Designing a minibinder against a TerB family protein

The target is a TerB family tellurite resistance protein from Myxococcota, or possibly one domain of it. The site is a mostly helical surface, where exposed hydrophobic side chains lie among polar and charged ones.

The target sequence: MQVRAVSSSDIELDAREWLVLAGLVRVMMHADGKVSVREHGLVGRLATRLGPALWTNLALAEIRLPDEAAVRSAAARVERPEARGLIRAVAEEVASADGIDDSERALLDWLDALWRE

The starting binder, 74 residues long: SSEEAKKLLKILDIFEEIGEEIKKYGSGFSKKEKEQIKSNLKEIKEIAEEFGEDNPELAKEAKRLYQEVLDLLQ

Backbone model:
């Protein structure tokens, strides 16, 4: 059964799960180096749905998960299926906002492989 | 070190950005939302303290900005 959309009000993420979600959002927005979280519309819509803690978790991810390798390592430690589902859905939503490019597709495929085990 | 100073400068910018976002939300935060935000701010401040051993003026500024953001959350 494919997780179509999971309401954030039904799933409470812990600190590690939040950090992974935020790190993936940053990678999918290509918020590397000089590109800060500047896609205000997308992040604002996510924050309305997920809560304002998204903003502070994005900031924390910028510090703690500064590159894709760090994000991938952190994702490997997310075990809860509900958290995995929400994080995967949000990552795809962000990647799809301007059309999924090859790097975003590869990361989503990698997440799918990672979390099937 | 120069690496730690760069990280502290980034943290200063982060606190300013968070402050601006909090101002946009006004006083509409739930108790749970405030607690989540405070917990994350504390972690960022603690990271700033770690980087601040050799950069006391930047660490002092990070602490000042942290407190300003907490005050906005009230």
């Amino acid at each position: 059964m494919q997780v179509r959309a999971v309401s954030s009000s039904d799933i409470e993420l812990d600190a590690r799960e939040w950090l992974v979600l935020a790190g993936l959002v940053r990678v999918m927005m290509h918020a590397d180096g000089k590109v800060s979280v500047r896609e205000h519309g997308l992040v604002g819509r996510l924050a309305t749905r997920l809560g304002p803690a998204l903003w502070t978790n994005l900031a924390l991810a910028e510090i703690r998960l500064p590159d894709e390798a760090a994000v991938r390592s952190a994702a490997a430690r997310v075990e809860r299926p509900e958290a995995r589902g929400l994080i995967r859905a949000v990552a795809e939503e962000v990647a799809s906002a301007d059309g999924i490019d090859d790097s975003e597709r590869a990361l989503l495929d990698w997440l799918d492989a990672l979390w099937r085990e | 070190s120069s690496e730690e100073a760069k990280k502290l400068l980034k943290i200063l910018d982060i606190f300013e950005e968070i402050g601006e976002e909090i101002k946009k939300y006004g006083s509409g935060f739930s108790k749970k939302e405030k607690e989540q935000i405070k917990s994350n701010l504390k972690e960022i401040k603690e990271i700033a303290e770690e980087f601040g051993e050799d950069n006391p003026e930047l660490a002092k500024e990070a602490k000042r900005l942290y407190q300003e953001v907490l005050d906005l959350l009230q």

Every structure and every effect on binding described here comes from computational prediction, and nothing has been measured.

The binder starts with two helices laid against the site. Its Ile11, Ile14, Ile44 and Ile47 gather around the target's Ile63, while its Tyr25, Phe29, Glu33 and Ile37 surround the target's Pro52. Each trial mutates the working design, meaning the best binder so far, and is compared with it. Mutations carry forward only when they improve on it.

What do Q36M and I47M, both in the binder's second helix, do together? They are expected to hurt. Met36 keeps glutamine's contact with target Ala53 and adds target Trp18, while Met47 meets target Ile63 and Arg64 as isoleucine did. Elsewhere, binder Tyr25 loses its hydrogen bond and packing with target Trp55. Neither mutation can be singled out as the cause.

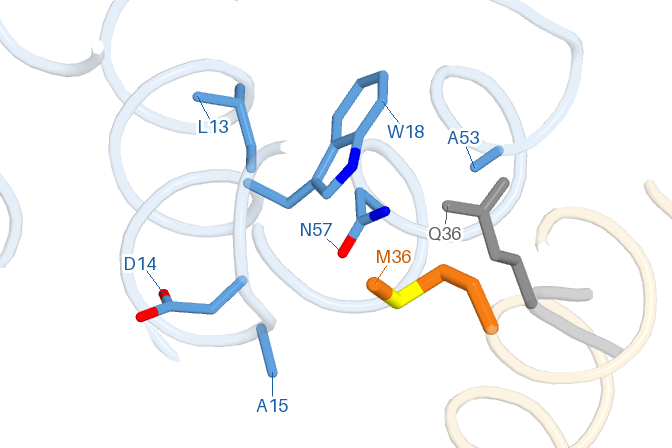
Q36M near target Trp18, Ala53 and Asn57, with the old side chain in gray, the new one in orange and target residues in blue. In every panel, a dashed line is a polar contact in that particular model; only those that persist from model to model count as bonds in the text.

How does N40L, in the middle of that helix, fare? Predicted affinity is much lower. Binder Asn40 hydrogen bonds to target Thr56 and rests against Leu60. Leucine lies against target Ala53, Thr56 and Asn57, but its side chain cannot hydrogen bond, which suggests that nonpolar contact is a poor substitute here.

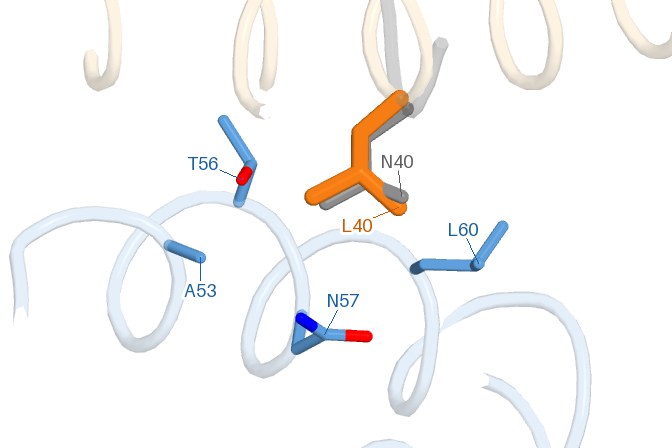
N40L with target Ala53, Thr56, Asn57 and Leu60.

What about I37Q, one turn earlier? It comes out far behind in the prediction. Binder Ile37 sits against target Pro52, whereas glutamine shifts to target Ala53 and Thr56, and binder Tyr25 again parts from target Trp55. A polar amide is probably a poor partner for the nonpolar proline ring.

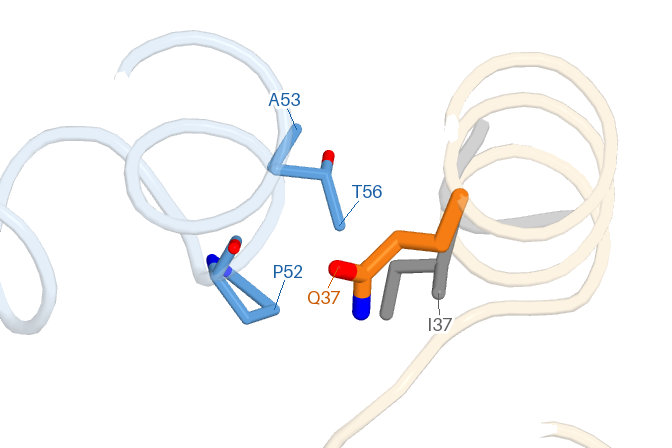
I37Q with target Pro52, Ala53 and Thr56.

What happens with E33V, near the start of the second helix? It is predicted to be strongly deleterious. Binder Glu33 lies against target Pro52, but with valine the binder cannot be placed reliably, so there are no new contacts to interpret.

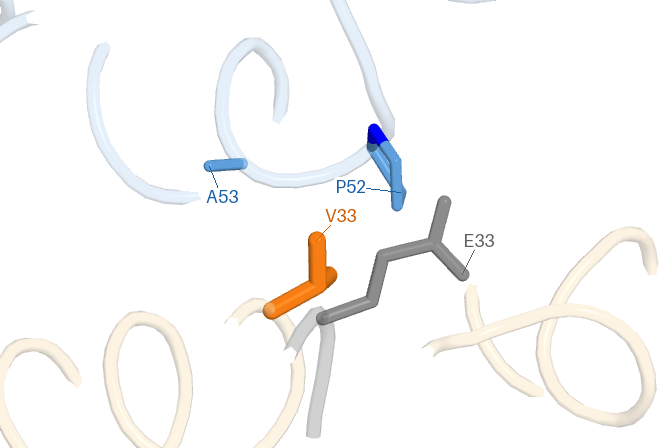
E33V with target Pro52 and Ala53.

How do K24L in the first helix and I44T in the second perform? The pair underperforms in silico. Binder Lys24 only grazes target His40, and leucine finds no lasting partner. Binder Ile44 nestles against target Leu60 and Ile63, while the smaller, more polar threonine hardly reaches Leu60. Binder Ile47 also loses target Arg64. Thinner hydrophobic packing is a plausible cause, though the mutations are not tested separately.

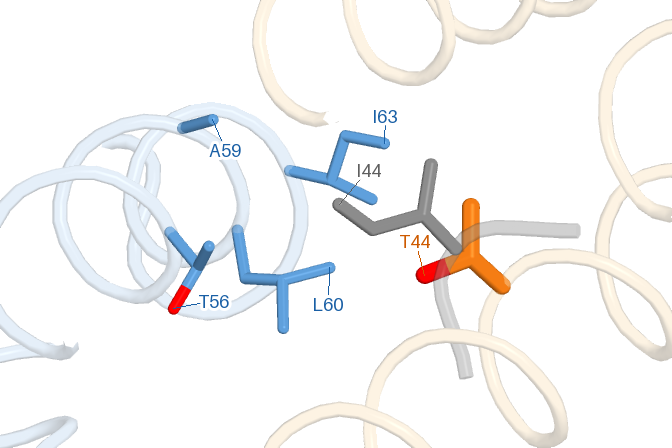
I44T with target Thr56, Ala59, Leu60 and Ile63.

What does E21L do in the first helix? Predicted affinity is much higher, and this becomes the working design. Both side chains contact target Trp55, but leucine offers the indole ring a nonpolar surface with no charge to bury, which may explain the gain. Binder Phe29 now reaches that tryptophan too. The hydrogen bond from binder Tyr25 to it disappears, so that loss alone is unlikely to explain the earlier setbacks.

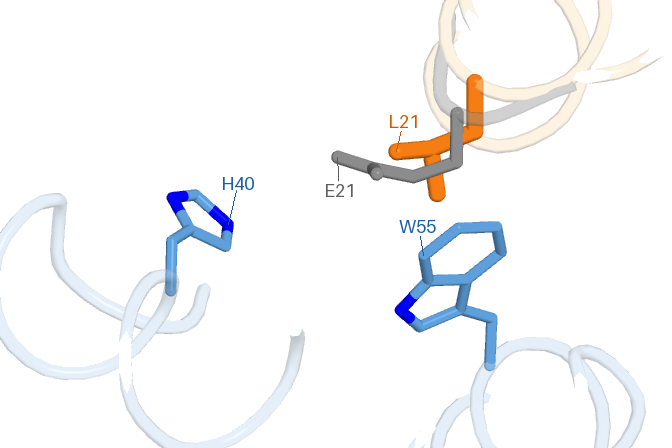
E21L with target His40 and Trp55.

With Leu21 in place, what comes of F29M in the connecting loop and I37W in the second helix? The pair is predicted to be neutral and is not kept. Met29 holds target Pro52 but gives up Trp55. Trp37 retains isoleucine's contacts with target Pro52 and Thr56, adds Trp55, and hydrogen bonds to the Pro52 backbone. Gains and losses may cancel, and there appears to be room for a large ring at binder position 37.

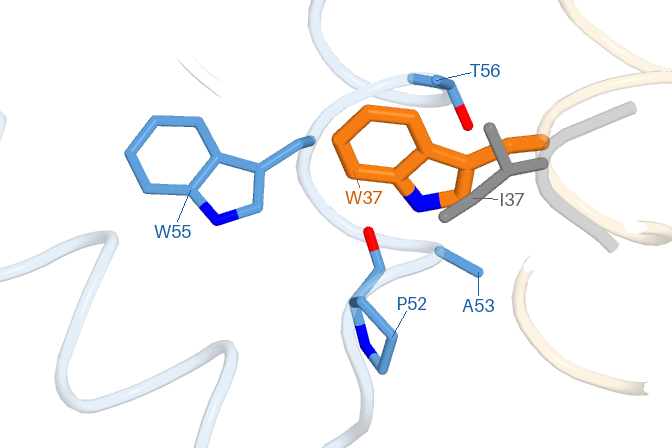
I37W with target Pro52, Ala53, Trp55 and Thr56.

What if I18V and I47T shorten an isoleucine in each helix? This trial comes out behind in the prediction. Val18 still meets target Thr56 and adds Leu60, but Thr47 lets go of target Ile63 and Arg64. The salt bridge from binder Glu43 to target Arg64 goes too, as does the contact of binder Phe29 with target Trp55. As with I44T, threonine seems to cover the hydrophobic patch poorly, although I18V may share the blame.

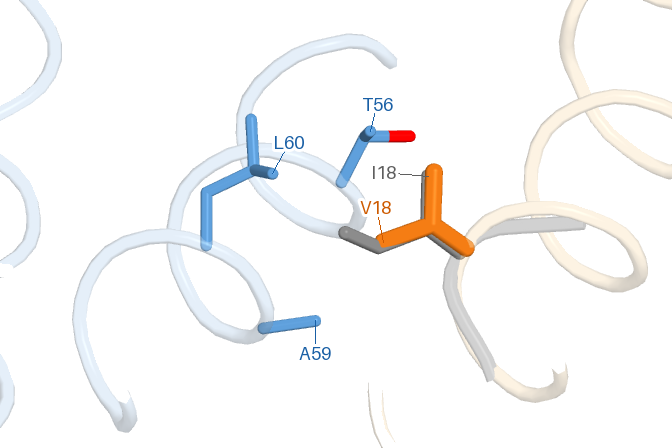
I18V with target Thr56, Ala59 and Leu60, the old binder laid onto the new pose.

How does an aromatic ring fare in E33Y? It is expected to hurt considerably. Tyrosine keeps glutamate's contact with target Pro52 and adds Ala53, while binder Phe29 slips off target Trp55. These modest changes do not explain so large a drop.

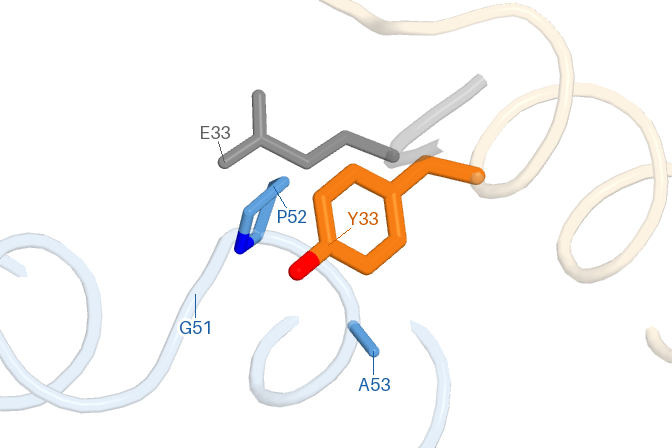
E33Y with target Gly51, Pro52 and Ala53.

What about I18T in the first helix with E43D in the second? Predicted affinity is about the same, so the working design stands. Thr18 only brushes target Thr56, where isoleucine made firm contact. The shorter Asp43 stays on target Leu60 but loses the salt bridge to Arg64. Neither interaction looks essential.

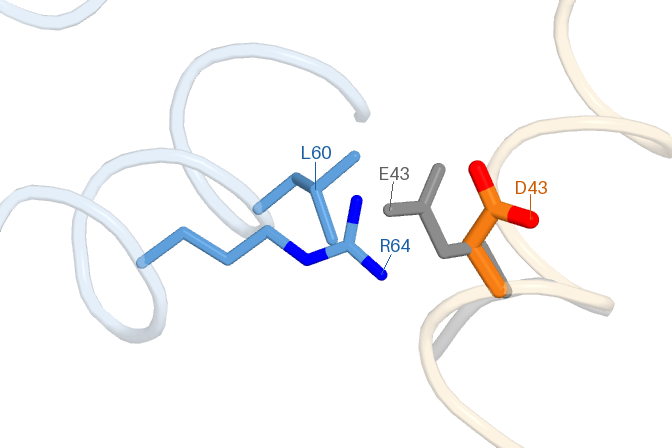
E43D with target Leu60 and Arg64.

What do K10R and D13Y do in the first helix? Together they underperform badly in silico. Binder Lys10 contacts target Glu62, and binder Asp13 forms a salt bridge with target Lys34. Neither replacement keeps a stable contact, and the binder sits differently. The original charged residues may help orient the helix, but their separate roles are unresolved.

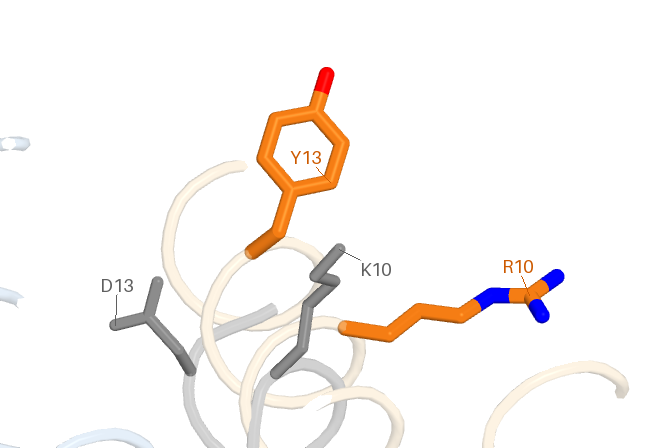
D13Y and K10R, the old binder laid onto the new pose, with no target residue close enough to draw.

Does K32R, at the start of the second helix, change anything? It is predicted to be neutral and is not carried forward. Binder Lys32 forms a salt bridge with Glu12 in a target loop, which arginine scarcely reaches. That charge pair probably contributes little, as is common for salt bridges exposed to water.

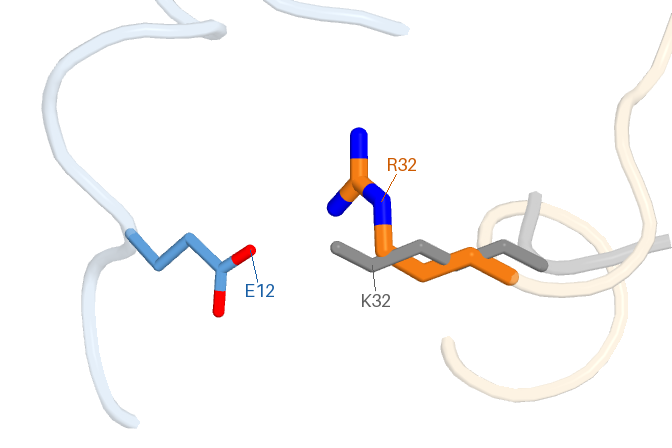
K32R with target Glu12.

How does L21F perform alongside F29M? The combination comes out far behind in the prediction. Phe21 keeps leucine's contact with target Trp55 and extends to Pro52, but binder Met29 and Tyr25 both end up away from the tryptophan. Since F29M was tolerated alongside I37W, the bulky Phe21 is a suspect. However, Trp37 may have compensated in that trial, so the cause remains open.

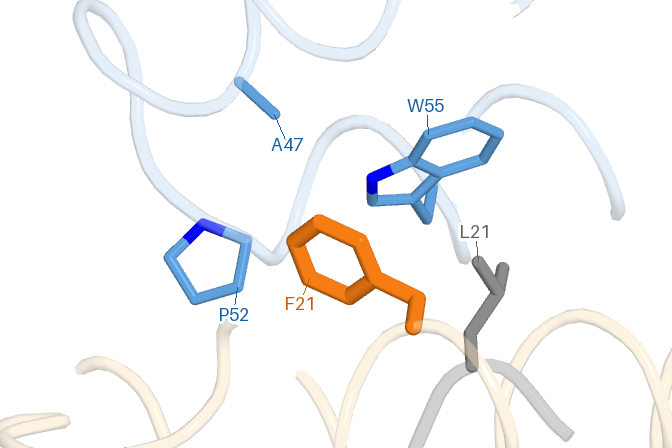
L21F with target Ala47, Pro52 and Trp55.

What follows when E17A and E33T remove a glutamate from each helix? Predicted affinity is far lower. Binder residue 17 is marginal either way, skimming target Lys34 and His40 before and Arg38 after. Thr33 still meets target Pro52, but binder Tyr25 and Phe29 lose target Trp55. Given the valine and tyrosine results, replacing binder Glu33 is the likelier cause.

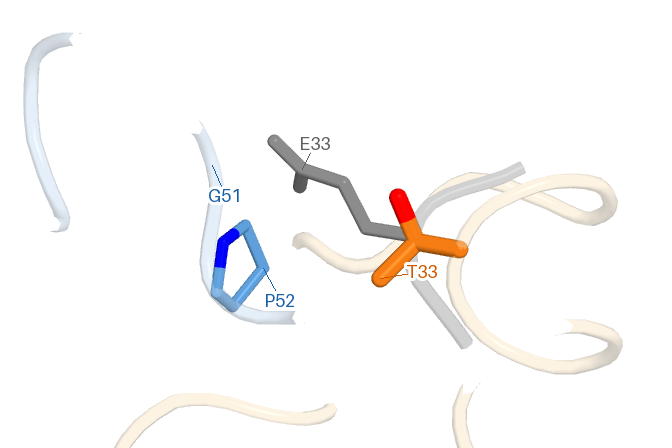
E33T with target Gly51 and Pro52.

What do F29W in the loop and I37V in the second helix do together? They outperform the working design in silico, and both are carried forward with Leu21. Trp29 and Val37 each stay on target Pro52, while giving up target Trp55 and Thr56 respectively. Binder Tyr25 also leaves target Trp55, and binder Gln36 leaves target Ala53. A larger ring beside a smaller branched side chain may fit the proline better, but the contacts do not explain the gain, and the credit belongs to the pair.

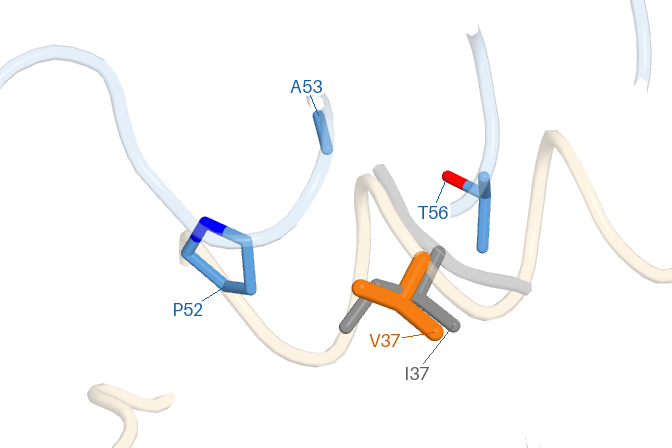
I37V with target Pro52, Ala53 and Thr56.

How does this working design respond to N40P? The mutation is predicted to be highly deleterious. Binder Asn40 had its hydrogen bond to target Thr56, whereas the proline variant has no trustworthy placement. Proline cannot supply that bond and tends to disrupt a helix, so both effects may contribute.

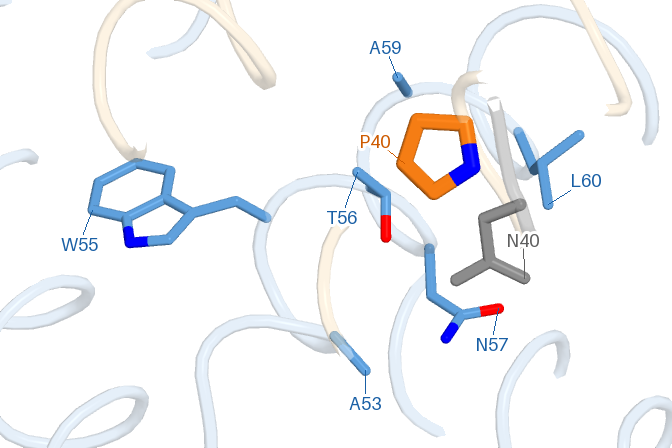
N40P near target Thr56, Asn57 and Leu60, the variant laid onto the earlier design's pose.

What does E43D do on its own? It comes out level in the prediction, and glutamate stays. Aspartate loses the salt bridge to target Arg64 and only skims Leu60. This agrees with the earlier paired trial in suggesting that the bridge is dispensable.

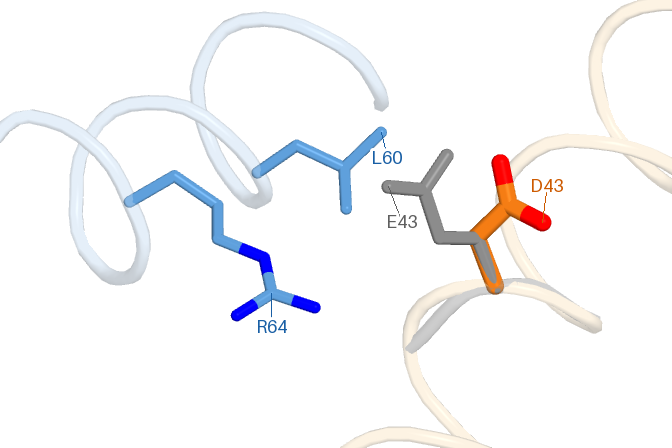
E43D with target Leu60 and Arg64.

What happens when V37A trims that side chain further? It is expected to hurt, so valine stays. Alanine loses valine's contact with target Pro52 and just grazes Thr56. Farther away, binder Lys10 loses its salt bridge to target Glu62. Isoleucine, valine and tryptophan all reach the proline from this position, while alanine and glutamine do not, which suggests a need for enough nonpolar bulk to cover it.

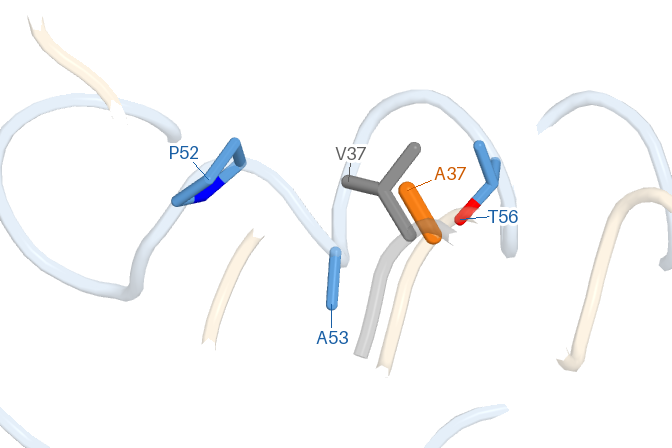
V37A with target Pro52, Ala53 and Thr56.

The best design overall carries E21L, F29W and I37V. Its predicted affinity is much higher than that of the starting binder, and its interface is modelled with confidence.

The final sequence: SSEEAKKLLKILDIFEEIGELIKKYGSGWSKKEKEQVKSNLKEIKEIAEEFGEDNPELAKEAKRLYQEVLDLLQ

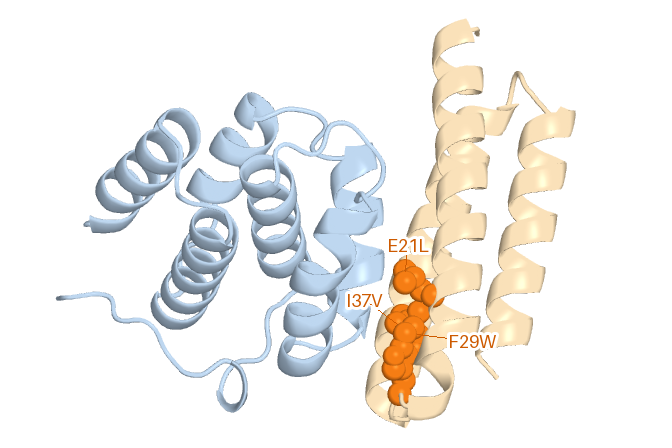
The whole final complex, with the target in pale blue, the binder in pale orange and the side chains changed by E21L, F29W and I37V as orange spheres.

So what does this target want from a binder? The predictions favor nonpolar cover along the stretch from its Pro52 to its Ile63. The clearest preference is for leucine over glutamate at binder position 21, against target Trp55. Around target Pro52, they favor binder Trp29 paired with Val37. At the other end, binder Ile11, Ile14, Ile44 and Ile47 cover the patch around target Ile63, although the first two were never varied.

The predictions also favor keeping certain polar residues on the binder: Asn40 for its hydrogen bond to target Thr56, Glu33 beside target Pro52 for reasons the contacts leave unclear, and Lys10 and Asp13 as a pair. The salt bridges from binder positions 32 and 43 appear to matter less.

They disfavor glutamine or alanine at binder position 37, leucine or proline at 40, and valine or tyrosine at 33. Threonine at 33, 44 or 47 and phenylalanine at 21 also look best avoided, though each was seen only alongside another mutation.